# Nanobody design against a DUF559 domain-containing protein from Psychrilyobacter

Target sequence: MEIINLKKAKLTKTKTKKNFTEEEKMIWNFIKDRKLYNVKFKKETEIGKYIFNFYSPEIEFGIEIDDSNHTKKYEKTREEYLDSIGVIGLRFTSSEIKNNLEETLNKIEAAVSGLKG

Starting nanobody, numbered sequentially along the chain: QVQLVESGGGPVEAGGSLRLSCAASGRTSSIYFMAWFRQAPGKEREFLSVLFKGGDSGSIADSVKGRFTMSRDPAKITVYLQMNGLKPEDTAVYYCAASSRKYLSNPDGPESYADWGQGTQVTVSS

All structures and binding outcomes here are computed predictions, not laboratory measurements.

## Round 1

Would Y32I, S57Y and R101H hurt the binder's grip on the target?

Prediction: No, they would improve it, and this variant becomes the working design.

In CDR3, H101 trades arginine's salt bridge to target E79 for a hydrogen bond to D83 on the same helix. In CDR1, I32 gives up tyrosine's contact with target I88. In CDR2, Y57 only grazes target A110, as serine did. Binder F52 shifts from target L90 and A110 toward I88, G114 and L115. No single mutation can be credited.

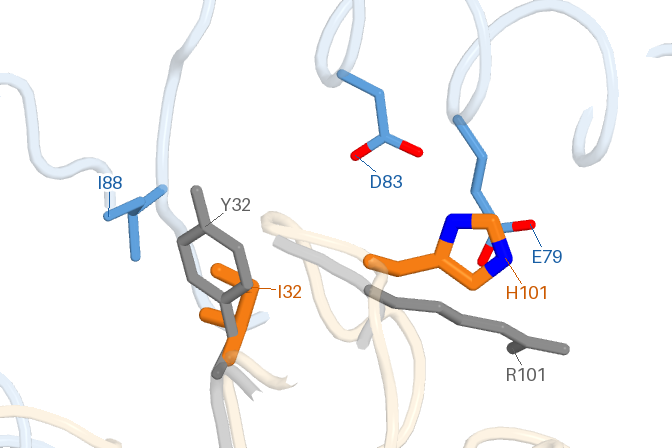
R101H and Y32I near target E79, D83 and I88, with old side chains gray, new ones orange and target residues blue. Dashes in these pictures mark polar contacts in a single prediction; the text follows the consensus of the predictions, so the two can differ.

## Round 2

Are I32H, F52R and K53Q expected to raise or lower affinity?

Prediction: They lower it sharply and are dropped.

Binder I32 and K53 have no steady target contact, whereas F52 rests against target I88, G114 and L115. A charge on that nonpolar patch is the likeliest problem, but the variant cannot be placed reliably enough to read its contacts.

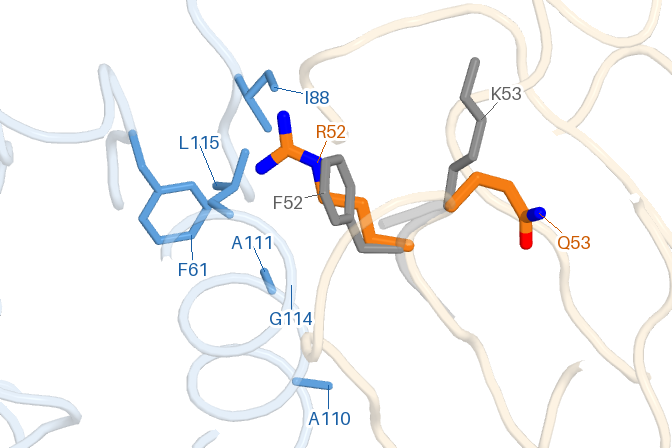
F52R and K53Q, overlaid on the earlier pose, near target I88, A110, A111, G114 and L115.

## Round 3

Is there any binding benefit from F52R alone?

Prediction: None. It is a major liability and is discarded.

This mutation is enough to leave the binding mode uncertain. Target I88 and L115 suit an aromatic ring and probably cannot repay the cost of stripping water from arginine.

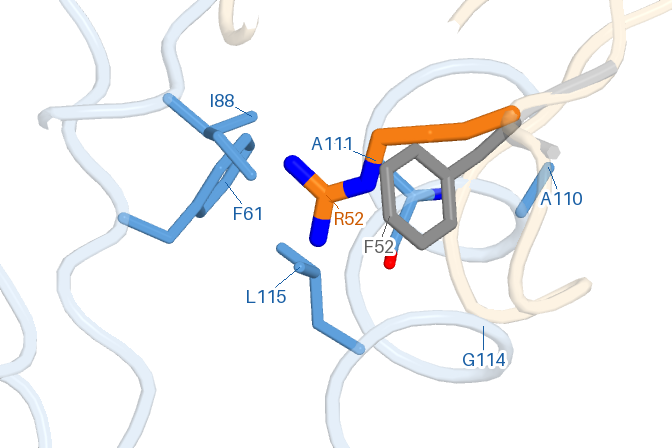
F52R, overlaid on the earlier pose, near target I88, A110, A111, G114 and L115.

## Round 4

Will the target be bound less tightly after F52R, Y57S and K102G?

Prediction: Yes, far less tightly, so the working design stands.

Glycine removes the CDR3 side chain lying against target G86 and I88, and serine removes the ring near target A110. No dependable complex emerges, but F52R alone does that, so little is learned about the other two.

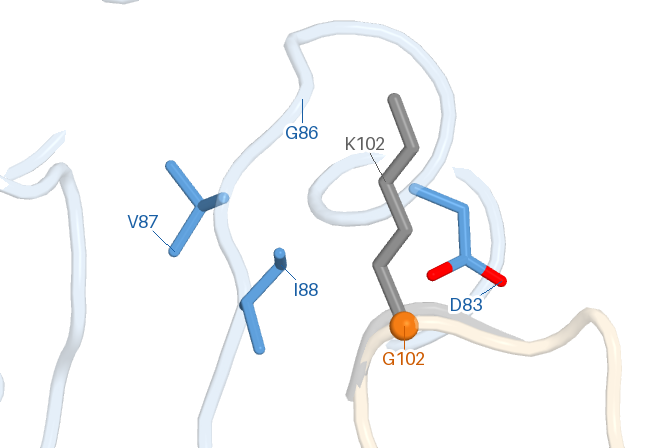
K102G near target D83, G86, V87 and I88.

## Round 5

Can G54A, Y57H and S59N be regarded as beneficial for engaging the target?

Prediction: No, they are highly detrimental and are not kept.

All three lie in CDR2, along a target helix: G54 brushes its G114, Y57 brushes its A110, and S59 sits against its N106 and K107. Larger residues at 54 or 59 may crowd the helix, though the variant's placement is too uncertain to tell.

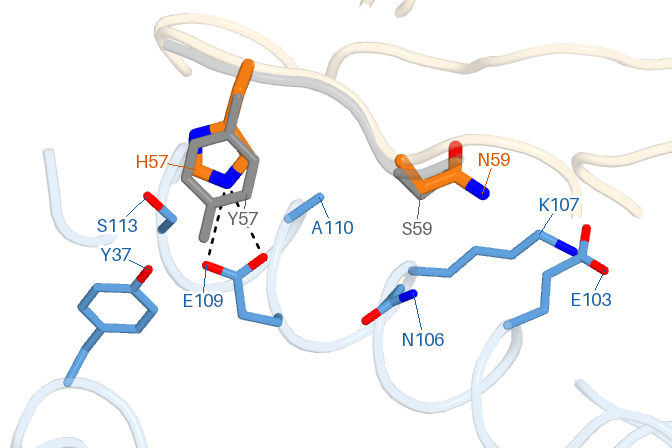
S59N and Y57H near target N106, K107, E109, A110 and S113.

## Round 6

Do G55H, S59Y and K102F make the binder less effective?

Prediction: Yes, much less effective at binding, so they are set aside.

Rings replace binder G55, near target G114, and S59, against target N106 and K107. Another replaces K102, whose backbone hydrogen-bonds to target D83 and G89. The added bulk may not fit, but without a trustworthy structure no one site can be blamed.

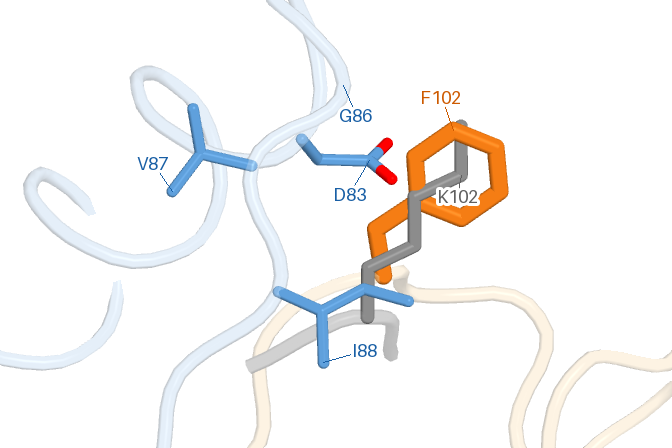
K102F near target D83, G86, V87 and I88.

## Round 7

Would I32H hurt the binder's grip?

Prediction: Yes, it would weaken binding, and I32 stays.

Binder I32 has no lasting target contact, and the histidine variant has no well-defined placement, so contacts do not explain the loss. An indirect effect on loop shape is possible.

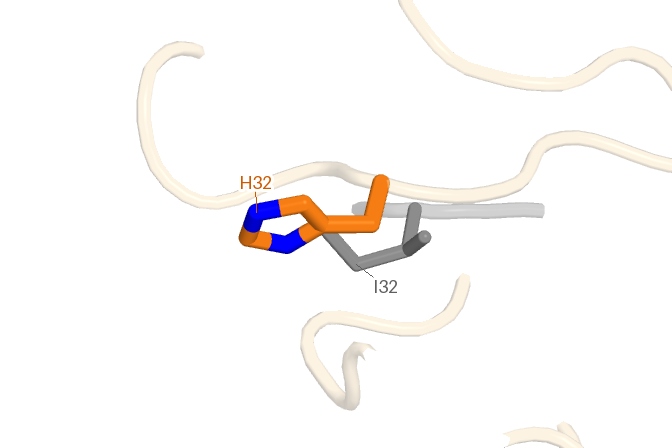
I32H, with no target residue close enough to be drawn.

## Round 8

Is Y57S expected to enhance or reduce affinity?

Prediction: It reduces affinity greatly, and Y57 is retained.

Restoring the starting serine leaves the docking uncertain. Tyrosine's light touch on target A110 hardly accounts for this, and the effect may depend on the other round 1 mutations.

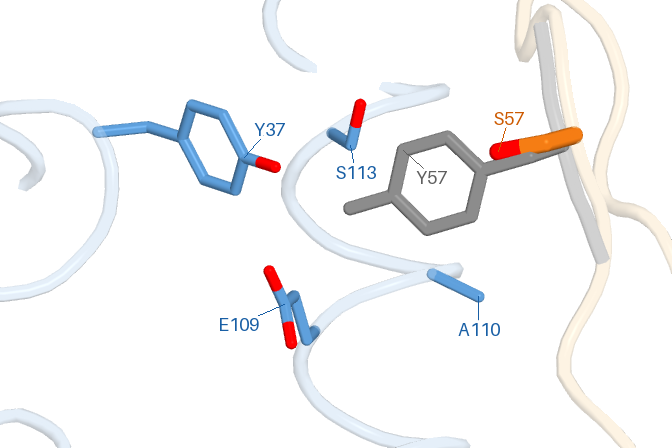
Y57S near target Y37, E109, A110 and S113.

## Round 9

Do K102G, N106H and A114G bring any binding benefit?

Prediction: Yes, a clear one, and all three CDR3 mutations enter the working design.

Binder G102 loses lysine's contacts with target G86 and I88 but keeps the backbone hydrogen bonds to D83 and G89, which need no side chain. Binder H106 skims target R91, where asparagine skimmed E96. Binder position 114 has no steady contact before or after. Glycine may help the loop settle against the target, but its contribution is not isolated.

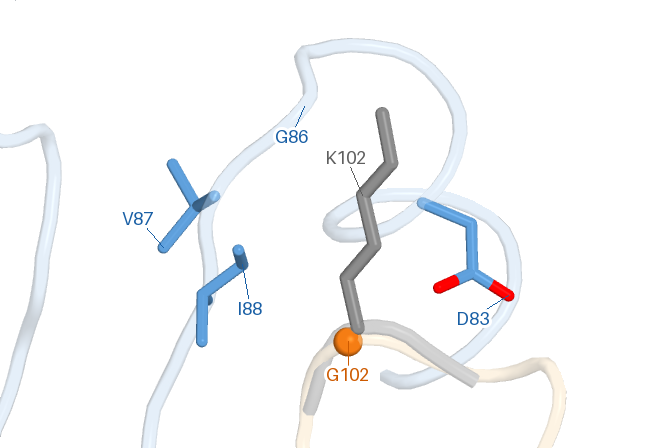
K102G near target D83, G86, V87 and I88.

## Round 10

Will the target be held less tightly after G54S, Y57D and Y103F?

Prediction: No, about as tightly, and the working design is unchanged.

In CDR3, F103 loses tyrosine's hydrogen bond to target E64, but stays against target F52, L82, G89 and R91 and adds R78 and L90. Binder S54 gains a hydrogen bond to the backbone of target G114, while binder S105 loses its backbone bond to R91. Gains and losses may cancel. D57 still grazes target A110, so a ring at 57 is not essential in this combination.

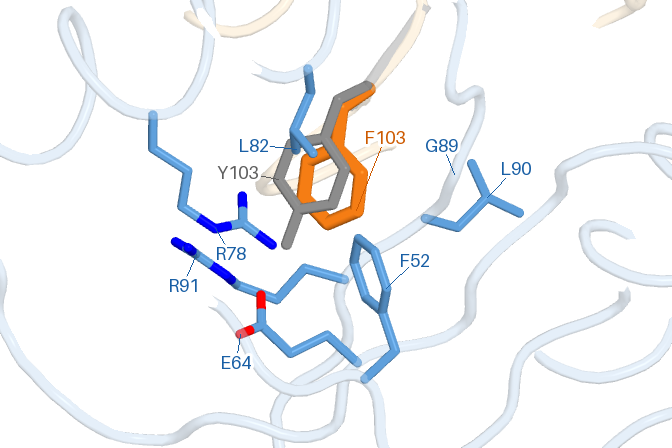
Y103F among target F52, E64, R78, L82, G89, L90 and R91.

## Round 11

Can I32Y be regarded as beneficial for binding?

Prediction: No, it is essentially inconsequential, and I32 remains.

Tyrosine restores the starting contact with target I88, which apparently adds little. A visible contact need not bring a predicted gain in affinity.

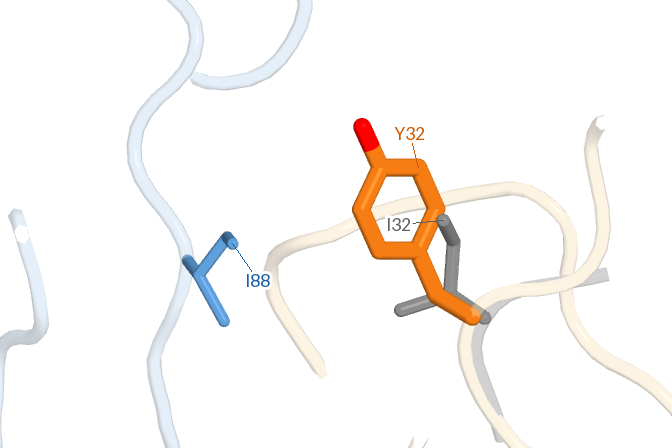
I32Y beside target I88.

## Round 12

Do F52Y, G54T and G102M render the binder less effective?

Prediction: Yes, far less effective at binding, and the set is rejected.

Y52 adds a hydroxyl to the ring facing target I88, G114 and L115. T54 adds a branched side chain near target G114, and M102 adds a long one where the binder's backbone meets target D83 and G89. The complex is too uncertain to reveal which matters.

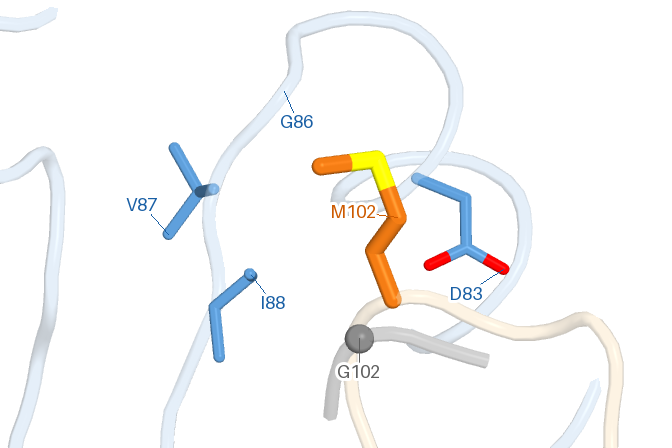
G102M near target D83, G86, V87 and I88.

## Round 13

Would F33Y, V50K and F52L hurt the binder's grip?

Prediction: Yes, they would weaken it severely, so none is kept.

Binder F33, in CDR1, lies against target I88 and L90 and becomes more polar. V50, in CDR2, touches target K107, which could repel a lysine. L52 loses the aromatic ring. Each is a plausible cause, and no reliable structure separates them.

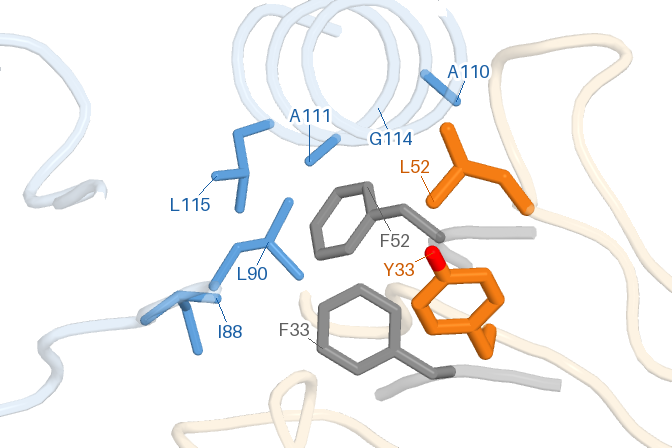
F52L and F33Y near target I88, L90, A110, A111, G114 and L115.

## Round 14

Are G55A, S59E and L104F expected to raise or lower affinity?

Prediction: They lower it steeply and are dropped.

In CDR3, L104 pairs its backbone with target G89 and R91 and lays its side chain on L90. A rigid ring might disturb that pairing, or the larger residues at 55 and 59 might crowd the target helix. The variant's own contacts cannot be established.

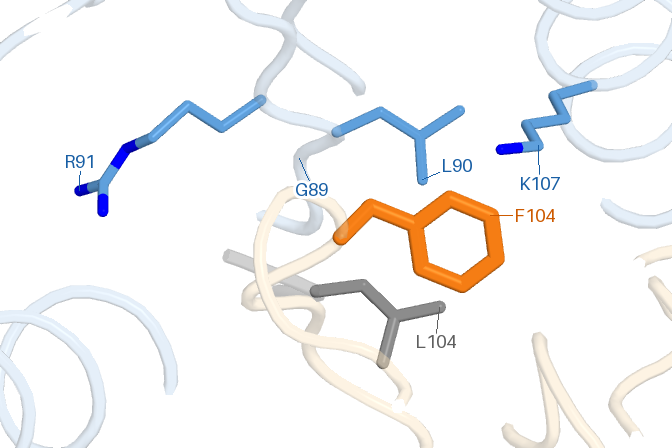
L104F near target G89, L90, R91 and K107.

## Round 15

Is there any binding benefit from F52Y alone?

Prediction: Yes, a large one, and Y52 joins the working design.

The ring keeps its contacts with target I88, G114 and L115, and binder framework residue I60 gains a backbone hydrogen bond to target N106. The hydroxyl has no identified partner, so the gain may come from a subtle reseating of CDR2. Round 12's loss therefore points to G54T, G102M or the combination.

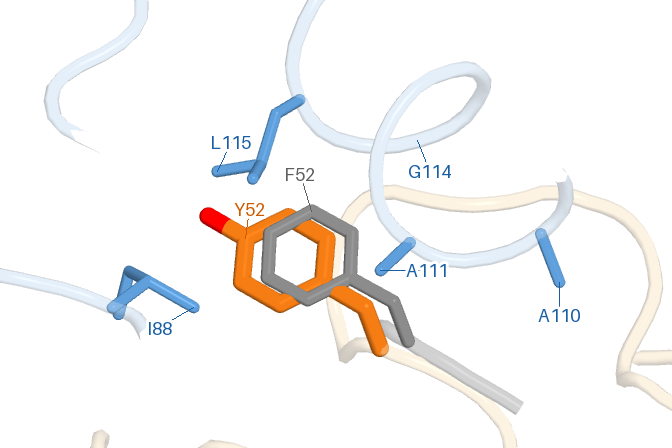
F52Y near target I88, A110, A111, G114 and L115.

## Round 16

Will the target be bound less tightly after Y52M, G54N and S100V?

Prediction: Yes, much less tightly, and the working design stands.

M52 touches target A111 instead of I88, G114 and L115, and the bond from binder I60 to target N106 disappears. N54 only brushes target G114, as glycine did, and V100 in CDR3 loses serine's faint contact with target D83. Losing the ring is the likeliest cause, though it is not tested alone.

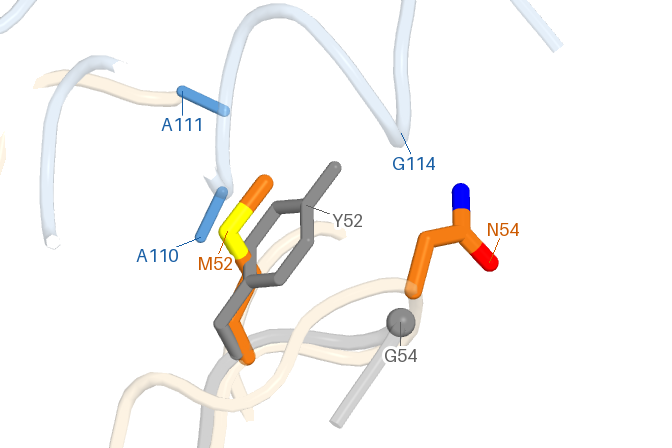
Y52M and G54N near target A110, A111 and G114, with the old binder overlaid on the new pose.

## Round 17

Can G55K, S105G and P107S be regarded as beneficial for engaging the target?

Prediction: No, they are strongly detrimental and are not adopted.

In CDR3, S105 makes a backbone hydrogen bond to target R91, and P107 nestles against target L90 and K107. Glycine and serine could loosen this stretch, while K55 adds bulk and charge near target G114. No credible complex emerges to confirm either idea.

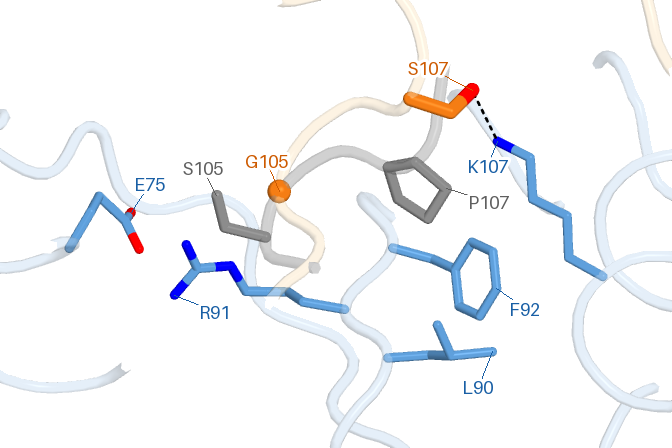
P107S and S105G near target E75, L90, R91, F92 and K107.

## The final design

The round 15 design is the best overall, with a confidently modelled interface and far better predicted binding than the start. It carries Y32I, F52Y, S57Y, R101H, K102G, N106H and A114G.

Final sequence: QVQLVESGGGPVEAGGSLRLSCAASGRTSSIIFMAWFRQAPGKEREFLSVLYKGGDYGSIADSVKGRFTMSRDPAKITVYLQMNGLKPEDTAVYYCAASSHGYLSHPDGPESYGDWGQGTQVTVSS

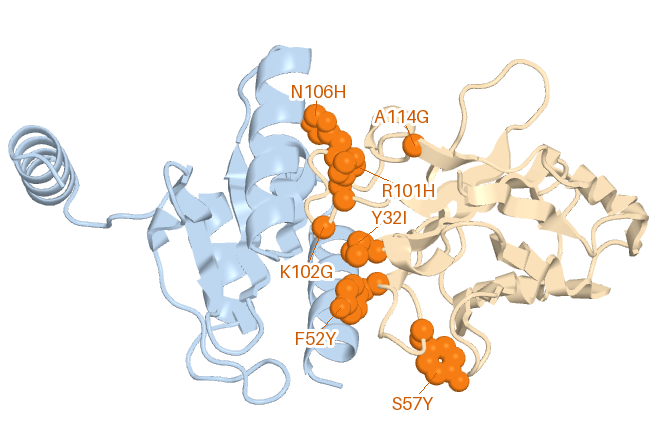
The final complex, with the target pale blue, the binder pale orange and side chains that differ from the start as orange spheres.

## What this target wants from a binder

The predictions favor an aromatic ring at binder position 52, against target I88, G114 and L115, with tyrosine well ahead of phenylalanine. Nonpolar F33, L104 and P107 cover target L90, although none is tested alone.

They also favor a CDR3 backbone that hydrogen-bonds to the target strand at G89 and R91, through binder positions 102, 104 and 105. Glycine suffices at 102, H101 bonds to target D83, and an aromatic residue at 103 lies against target F52 and L82. Binder D108 and K65 form salt bridges with target K107 and E102, though neither is varied.

Small residues look safest at binder positions 54, 55 and 59, on evidence from combined mutations only. Position 32 accepts isoleucine or tyrosine. The predictions argue against arginine at 52, histidine at 32 and a return to serine at 57 and, less directly, against leucine or methionine at 52 and lysine at 50.